Scientist: The target is a cyclic nucleotide-binding domain-containing protein from a Candidatus Woesearchaeota archaeon.

Target sequence: MQGLFEFIFEEPSERQLRQEIHKTILFNNLTSKELRLVSQKVSVRTFTKGQHVFFEGDAGSALYLILKGSIHIVWHSEGKIIPVTKLSQGMFFGELALVEDLPRSASAVVLEDATLAFLFRHDVEKLVHYHPKVGNKLLWNLSKVLARRLRAMNDRARRP

Starting nanobody, numbered sequentially along the chain: QVQLVESGGGLVQAGGSLRLSCGASGTTFIFNLMGWYRQASGKQRELVASIIIDGITTYADSVKGRFTISRDNAKNTVYLQMNSLKPEDTAVYYCKAAFAFGSFPIPYWGQGTQVTVSS

None of these binders has been made or tested, so all structures and binding effects are predictions.

What does Ser103Arg do in the binder's CDR3?

Colleague: Computed binding goes down sharply. Ser103 nestles against target Ile73 and Phe93, whereas the arginine variant has no reliable pose. A long, positive side chain probably fits this spot poorly. The starting design remains the parent.

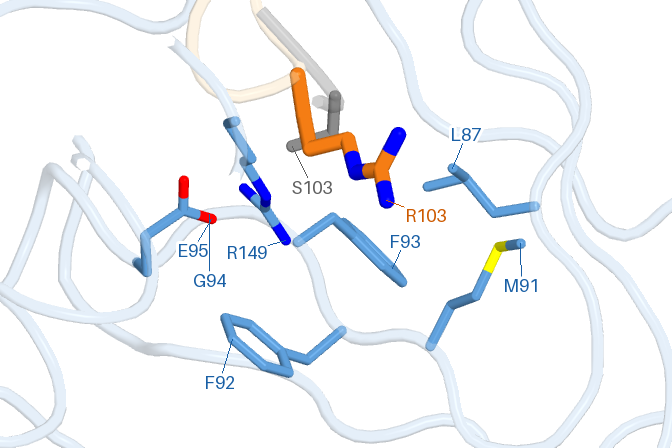
Ser103Arg near target Phe93, Gly94 and Glu95, with the old side chain gray, the new one orange and target residues blue. The close-ups each come from a single predicted structure, whose polar contacts are dashed; only those that persist from model to model count as bonds in the text.

Scientist: What about Phe99Tyr, also in CDR3?

Colleague: Computed binding goes up, and this becomes the parent. Phe99 rests on target Arg156, while the tyrosine has no lasting contact. Binder Asn32 picks up target Val84, but the contacts don't clearly explain the gain.

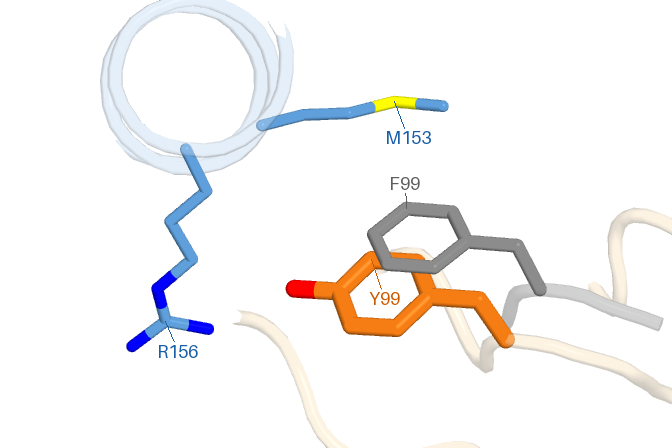
Phe99Tyr with target Met153 and Arg156.

Scientist: And Phe29Glu/Pro105Met/Ile106Tyr?

Colleague: Computed binding goes down a long way. In CDR1, Glu29 reaches target Arg156, and in CDR3, Met105 adds target Val84 to the proline's contacts with Ile73, Trp75 and Ala106. But Tyr106 loses the isoleucine's hold on target Met153, and binder Leu33 and Phe104 each shed a contact. The loop may sit less well, though no single mutation can be blamed.

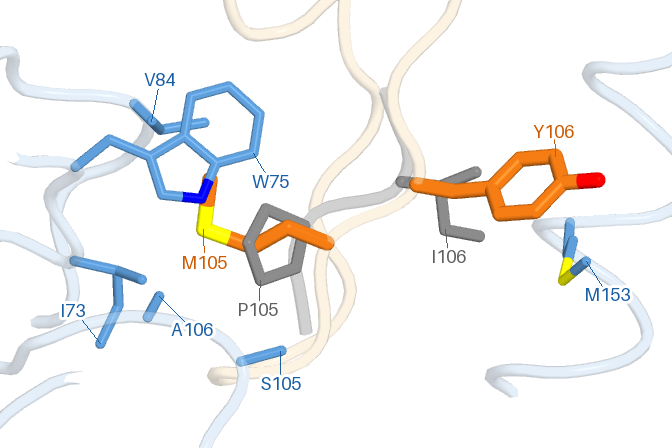
Pro105Met and Ile106Tyr with target Ile73, Trp75, Val84, Ala106 and Met153.

Scientist: How does Asn32Asp/Pro105Ala fare?

Colleague: It sends computed binding far down. Asp32 gains a salt bridge to target Arg156 but gives up the asparagine's hydrogen bond to Thr85 and its contact with Val84. The smaller Ala105 keeps target Trp75 and loses Ile73 and Ala106. Either set of losses could matter.

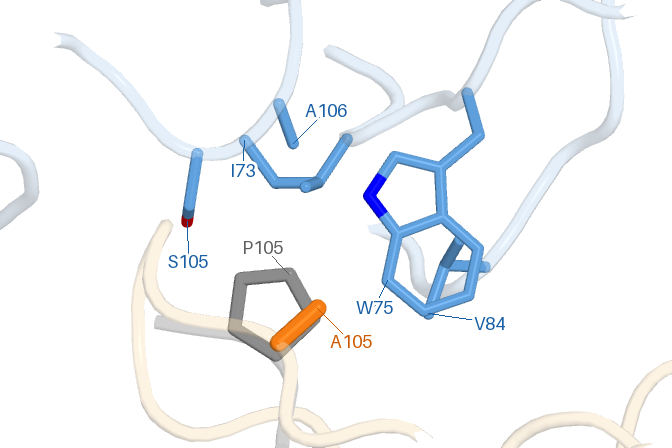
Pro105Ala with target Ile73, Trp75 and Ala106.

Scientist: What happens with Thr28Ile/Tyr59Arg/Ala100Thr?

Colleague: Computed binding goes down. Ile28 extends the threonine's contact with target Arg156 to Ala157 and Arg159. Position 59 in CDR2 still just grazes target Lys80, now with a like charge, and position 100 stays on target Thr85. Binder Ser103 gains a hydrogen bond to target Glu95, while Asn32 leaves target Val84. No clear cause emerges.

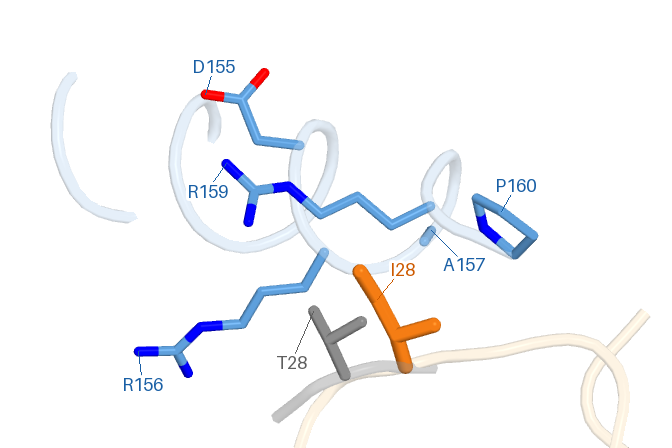
Thr28Ile with target Arg156, Ala157 and Arg159.

Scientist: And Gly26Asp/Gly102Ile/Tyr108Phe?

Colleague: Down goes computed binding, by a large margin. Position 26 has no steady contact either way, and Phe108 loses the tyrosine's faint touch on target Met153. Gly102 only brushes target Arg149, whereas isoleucine presses on it and on Glu95 and Leu146. A bulky, oily group may be unwelcome between those charges, but this round doesn't isolate it.

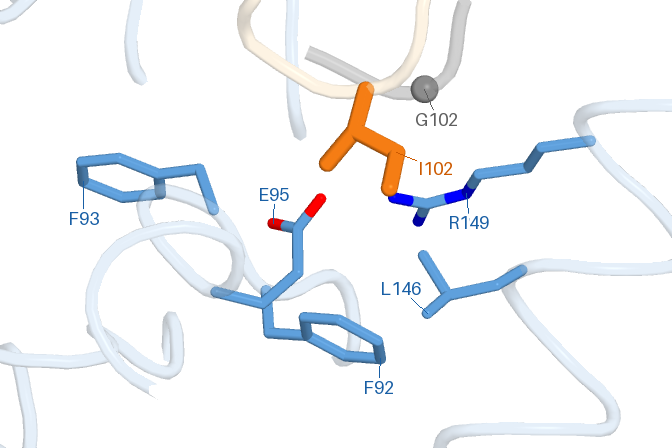
Gly102Ile with target Glu95, Leu146 and Arg149.

Scientist: What comes of Thr28Trp/Ser103Trp/Phe104Ser?

Colleague: Computed binding goes down heavily. Trp28 shifts from target Arg156 to Ala157, forming a backbone hydrogen bond. Trp103 keeps the serine's partners, adds target Thr85, Leu87, Met91 and Arg149, and hydrogen-bonds to the Phe92 backbone. Ser104, however, hardly reaches target Leu96 and Ser105, which the phenylalanine covers. Crowding at binder position 103 or lost hydrophobic packing at 104 could outweigh the additions.

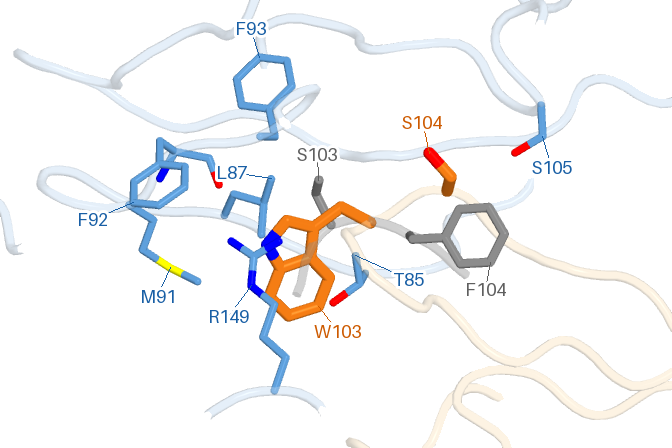
Ser103Trp and Phe104Ser with target Leu87, Met91, Phe92, Phe93 and Ser105.

Scientist: How about Leu33Phe/Tyr99Lys/Ser103Asp?

Colleague: With these, computed binding goes up, giving a new parent. Phe33 in CDR1 covers the same target patch as leucine, Trp75, Ile82 and Val84, and Lys99 is as detached as the tyrosine. Asp103 keeps target Ile73 and Phe93 and adds Phe54, a hydrogen bond to the Gly94 backbone and a salt bridge to Arg104. That pairing plausibly offsets the nearby negative charge of target Glu95, though the three mutations share the credit. Some packing is lost elsewhere, including binder Pro105 on target Ile73.

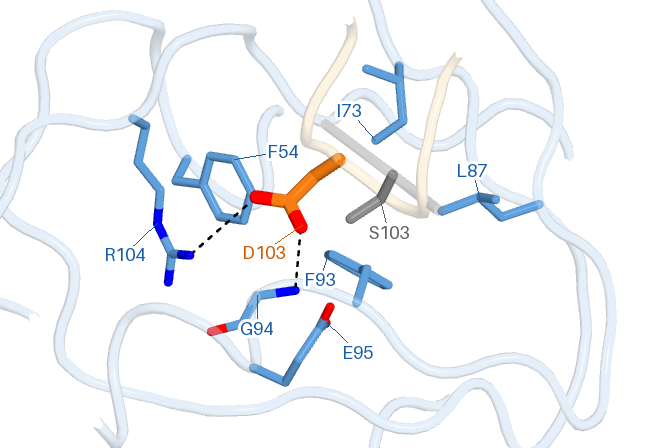
Ser103Asp with target Phe54, Ile73, Phe93, Gly94, Glu95 and Arg104.

Scientist: What does Ile30Thr/Asn32Asp do in CDR1?

Colleague: Computed binding holds about level, so the parent stays. Neither residue at position 30 engages the target steadily, and Asp32 keeps the asparagine's packing and hydrogen bond with target Thr85.

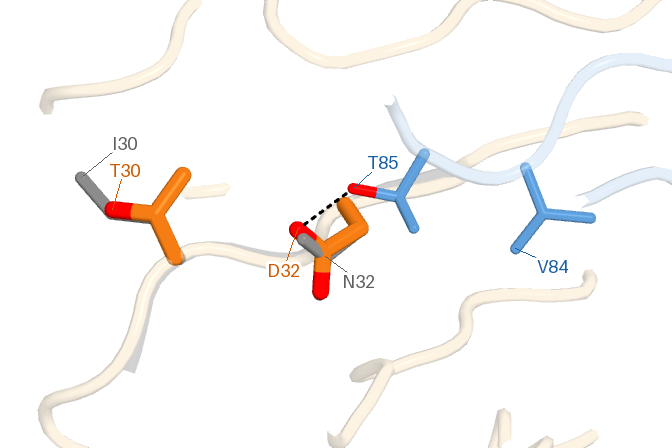
Ile30Thr and Asn32Asp with target Val84 and Thr85.

Scientist: And Phe29Leu/Gly102Leu/Asp103Leu?

Colleague: Computed binding goes down steeply. Position 29 only skims the target's helix near Ala152 either way. Leu102 pushes against target Glu95, Leu96, Leu146 and Arg149, where glycine makes only light contacts, and binder Phe104 trades target Leu96 for Ser105. Leu103 keeps hydrophobic packing but cannot form the salt bridge to target Arg104. This region seems to prefer small or polar side chains.

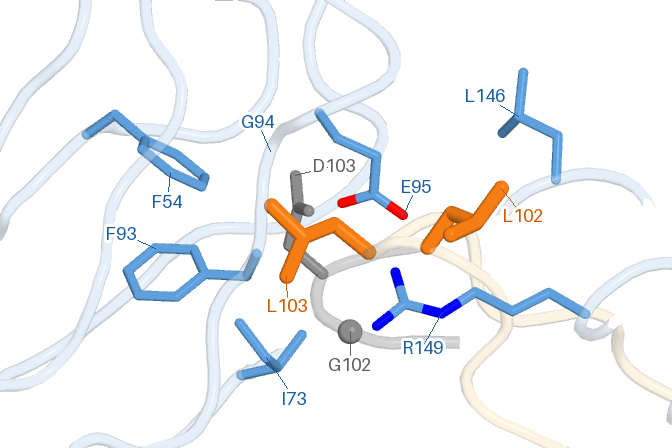
Gly102Leu and Asp103Leu with target Phe54, Ile73, Phe93, Glu95 and Arg149.

Scientist: What about Ile106Trp alone?

Colleague: It takes computed binding far down. Ile106 lies against target Met153, and with tryptophan no dependable pose is found. Together with the tyrosine round, this suggests that a large aromatic ring doesn't fit there.

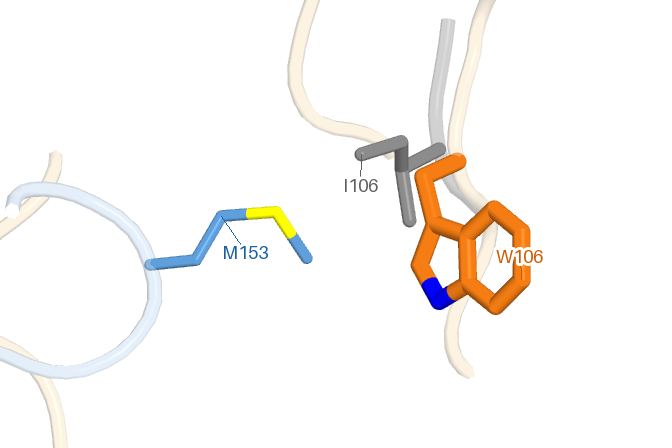
Ile106Trp laid onto the parent's pose, beside target Met153.

Scientist: And Ile56Ser, in CDR2?

Colleague: Computed binding barely moves, and the parent is kept. The isoleucine only brushes target His72 and Pro83, so serine probably has little to lose by missing them. Binder Thr28 gains a hydrogen bond to target Asp155, with no evident benefit.

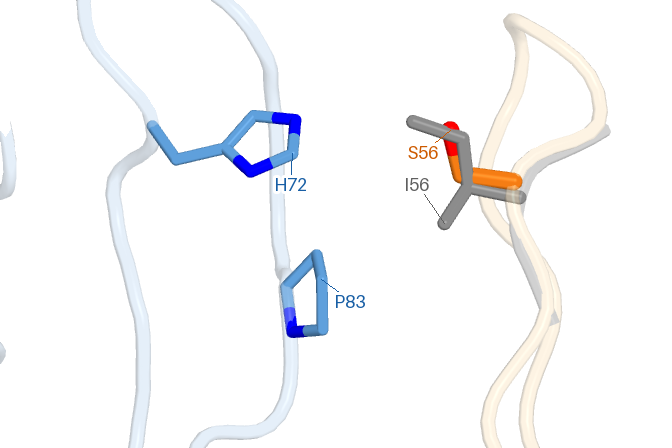
Ile56Ser with target His72 and Pro83.

Scientist: What does Phe33Leu/Ile53Ser/Asp103Ser do?

Colleague: Computed binding goes down. Leu33 touches the same target residues as phenylalanine, and position 53 in CDR2 has no steady contact either way. Ser103 keeps the hydrogen bond to target Gly94 but loses Phe54 and the Arg104 salt bridge. That supports a role for the aspartate, although the ring at binder position 33 may also count.

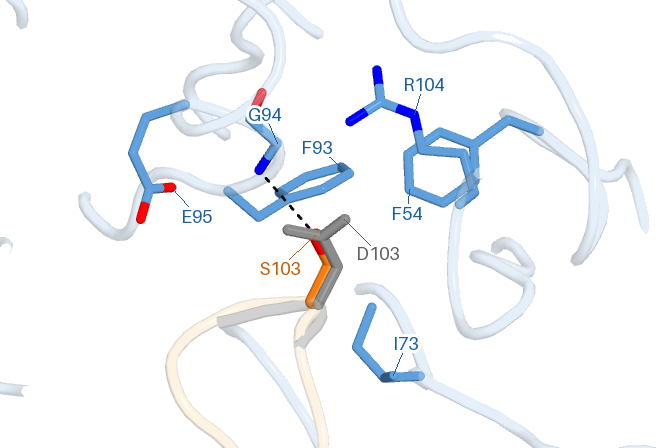
Asp103Ser with target Phe54, Gly94 and Arg104.

Scientist: And Asn32Asp by itself?

Colleague: Computed binding is essentially unchanged, and the parent stands. Both side chains lie against target Thr85 and hydrogen-bond to it, so either seems to serve in this parent.

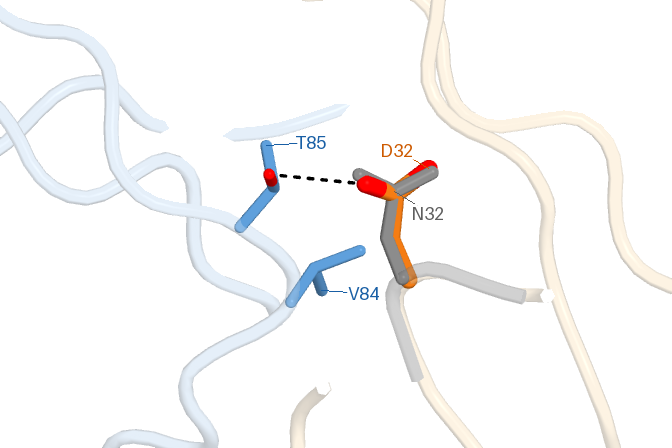
Asn32Asp with target Val84 and Thr85.

Scientist: Then Pro105Ala by itself?

Colleague: Computed binding stays about the same, so it isn't adopted. Alanine retains target Trp75 and gives up Ala106. This mutation and Asn32Asp are each tolerated here, so their earlier joint cost may reflect the combination or the different parent, in which the proline also touches target Ile73.

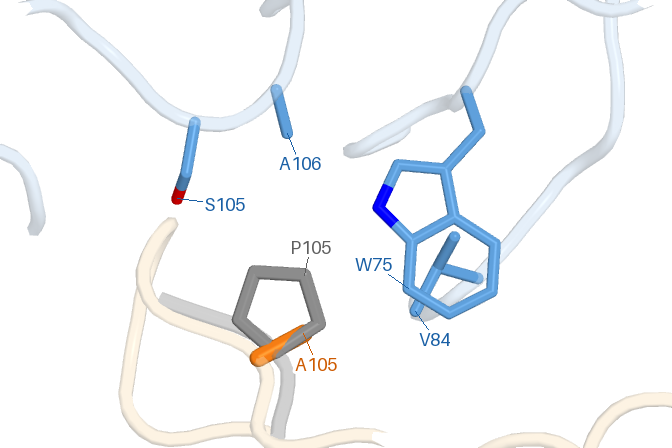
Pro105Ala with target Trp75, Val84 and Ala106.

Scientist: How does Ser50Gly/Tyr59Phe/Phe104Leu do?

Colleague: There is little change in computed binding, and the parent remains. Gly50 loses a slight touch on target Ile82, and position 59 still grazes target Lys80. Leu104 covers target Leu96 as phenylalanine does, suggesting that a hydrophobic side chain suffices without a ring. Binder Ile56 and Lys99 gain some packing, to no clear effect.

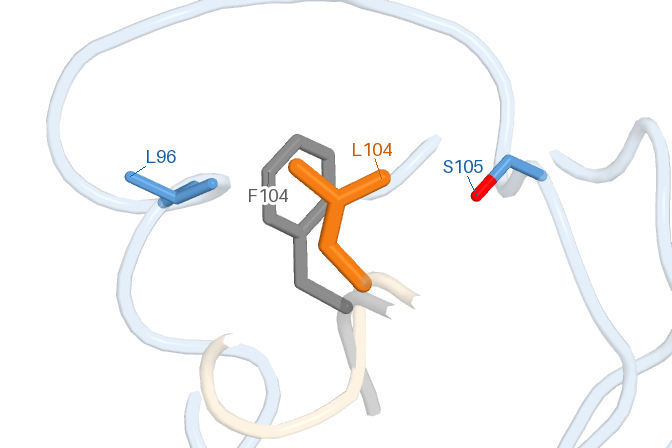
Phe104Leu with target Leu96 and Ser105.

Scientist: And Lys99Arg/Asp103Tyr?

Colleague: Computed binding goes down markedly. Position 99 stays positive and without steady contact. Tyr103 packs against target Ile73, Phe93 and Gly94 but loses Phe54, the Gly94 hydrogen bond and the Arg104 salt bridge. That makes the tyrosine the likelier cause, in line with the other bulky residues tried there.

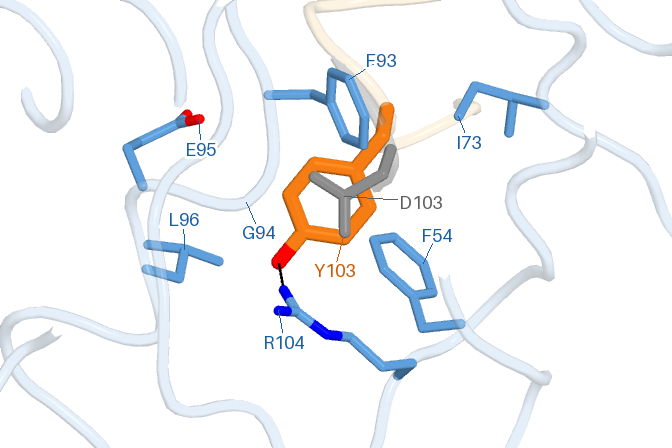
Asp103Tyr with target Phe54, Ile73, Phe93, Gly94 and Arg104.

Scientist: What about Ile53Ser/Gly102Ser?

Colleague: Computed binding goes up, and this becomes the parent. Position 53 still has no steady contact. Where glycine only brushes the surface, Ser102 packs on target Phe93 and hydrogen-bonds to Glu95, and binder Thr28 settles on target Arg156. A small hydroxyl plausibly suits this spot better than isoleucine or leucine, though Ser53 could contribute indirectly.

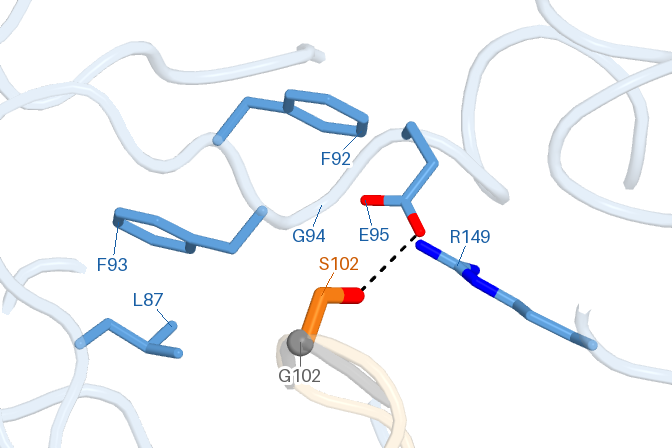
Gly102Ser with target Phe93, Glu95 and Arg149.

Scientist: Which design is best overall?

Colleague: That one, with computed binding far above the start and a confidently predicted interface. Relative to the start, it carries Leu33Phe/Ile53Ser/Phe99Lys/Gly102Ser/Ser103Asp.

Final sequence: QVQLVESGGGLVQAGGSLRLSCGASGTTFIFNFMGWYRQASGKQRELVASIISDGITTYADSVKGRFTISRDNAKNTVYLQMNSLKPEDTAVYYCKAAKAFSDFPIPYWGQGTQVTVSS

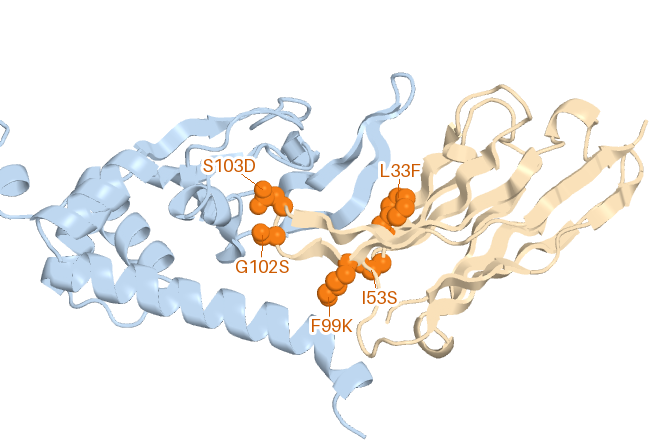
The whole final complex, with the target pale blue, the binder pale orange and side chains that differ from the start as orange spheres.

Scientist: So what does this target want from a binder?

Colleague: The predictions favor hydrophobic cover on the target's strands, with small polar residues at the tip of CDR3. In the model, binder Phe33, Leu47 and Ile52 cover target Ile82, Pro83 and Val84, while binder Phe33, Lys96, Ala98, Pro105 and Pro107 surround target Trp75. Binder Asp61 pairs with target Lys80, and Phe101 rests on target Arg149 and Met153.

On the binder, they favor serine at 102 to hydrogen-bond with target Glu95, and aspartate at 103 to meet target Gly94 and Arg104, though neither mutation is isolated. Position 104 suits phenylalanine or leucine against target Leu96, 106 suits isoleucine against target Met153, and 32 takes asparagine or aspartate beside target Thr85. Positions 30 and 56 appear tolerant.

They argue against arginine at binder position 103 and tryptophan at 106 and, less directly, against bulky hydrophobic residues at 102 or 103 and serine at 104. Extra contacts from a larger side chain often accompany weaker predicted binding here, so the predictions favor matching size and polarity to each spot.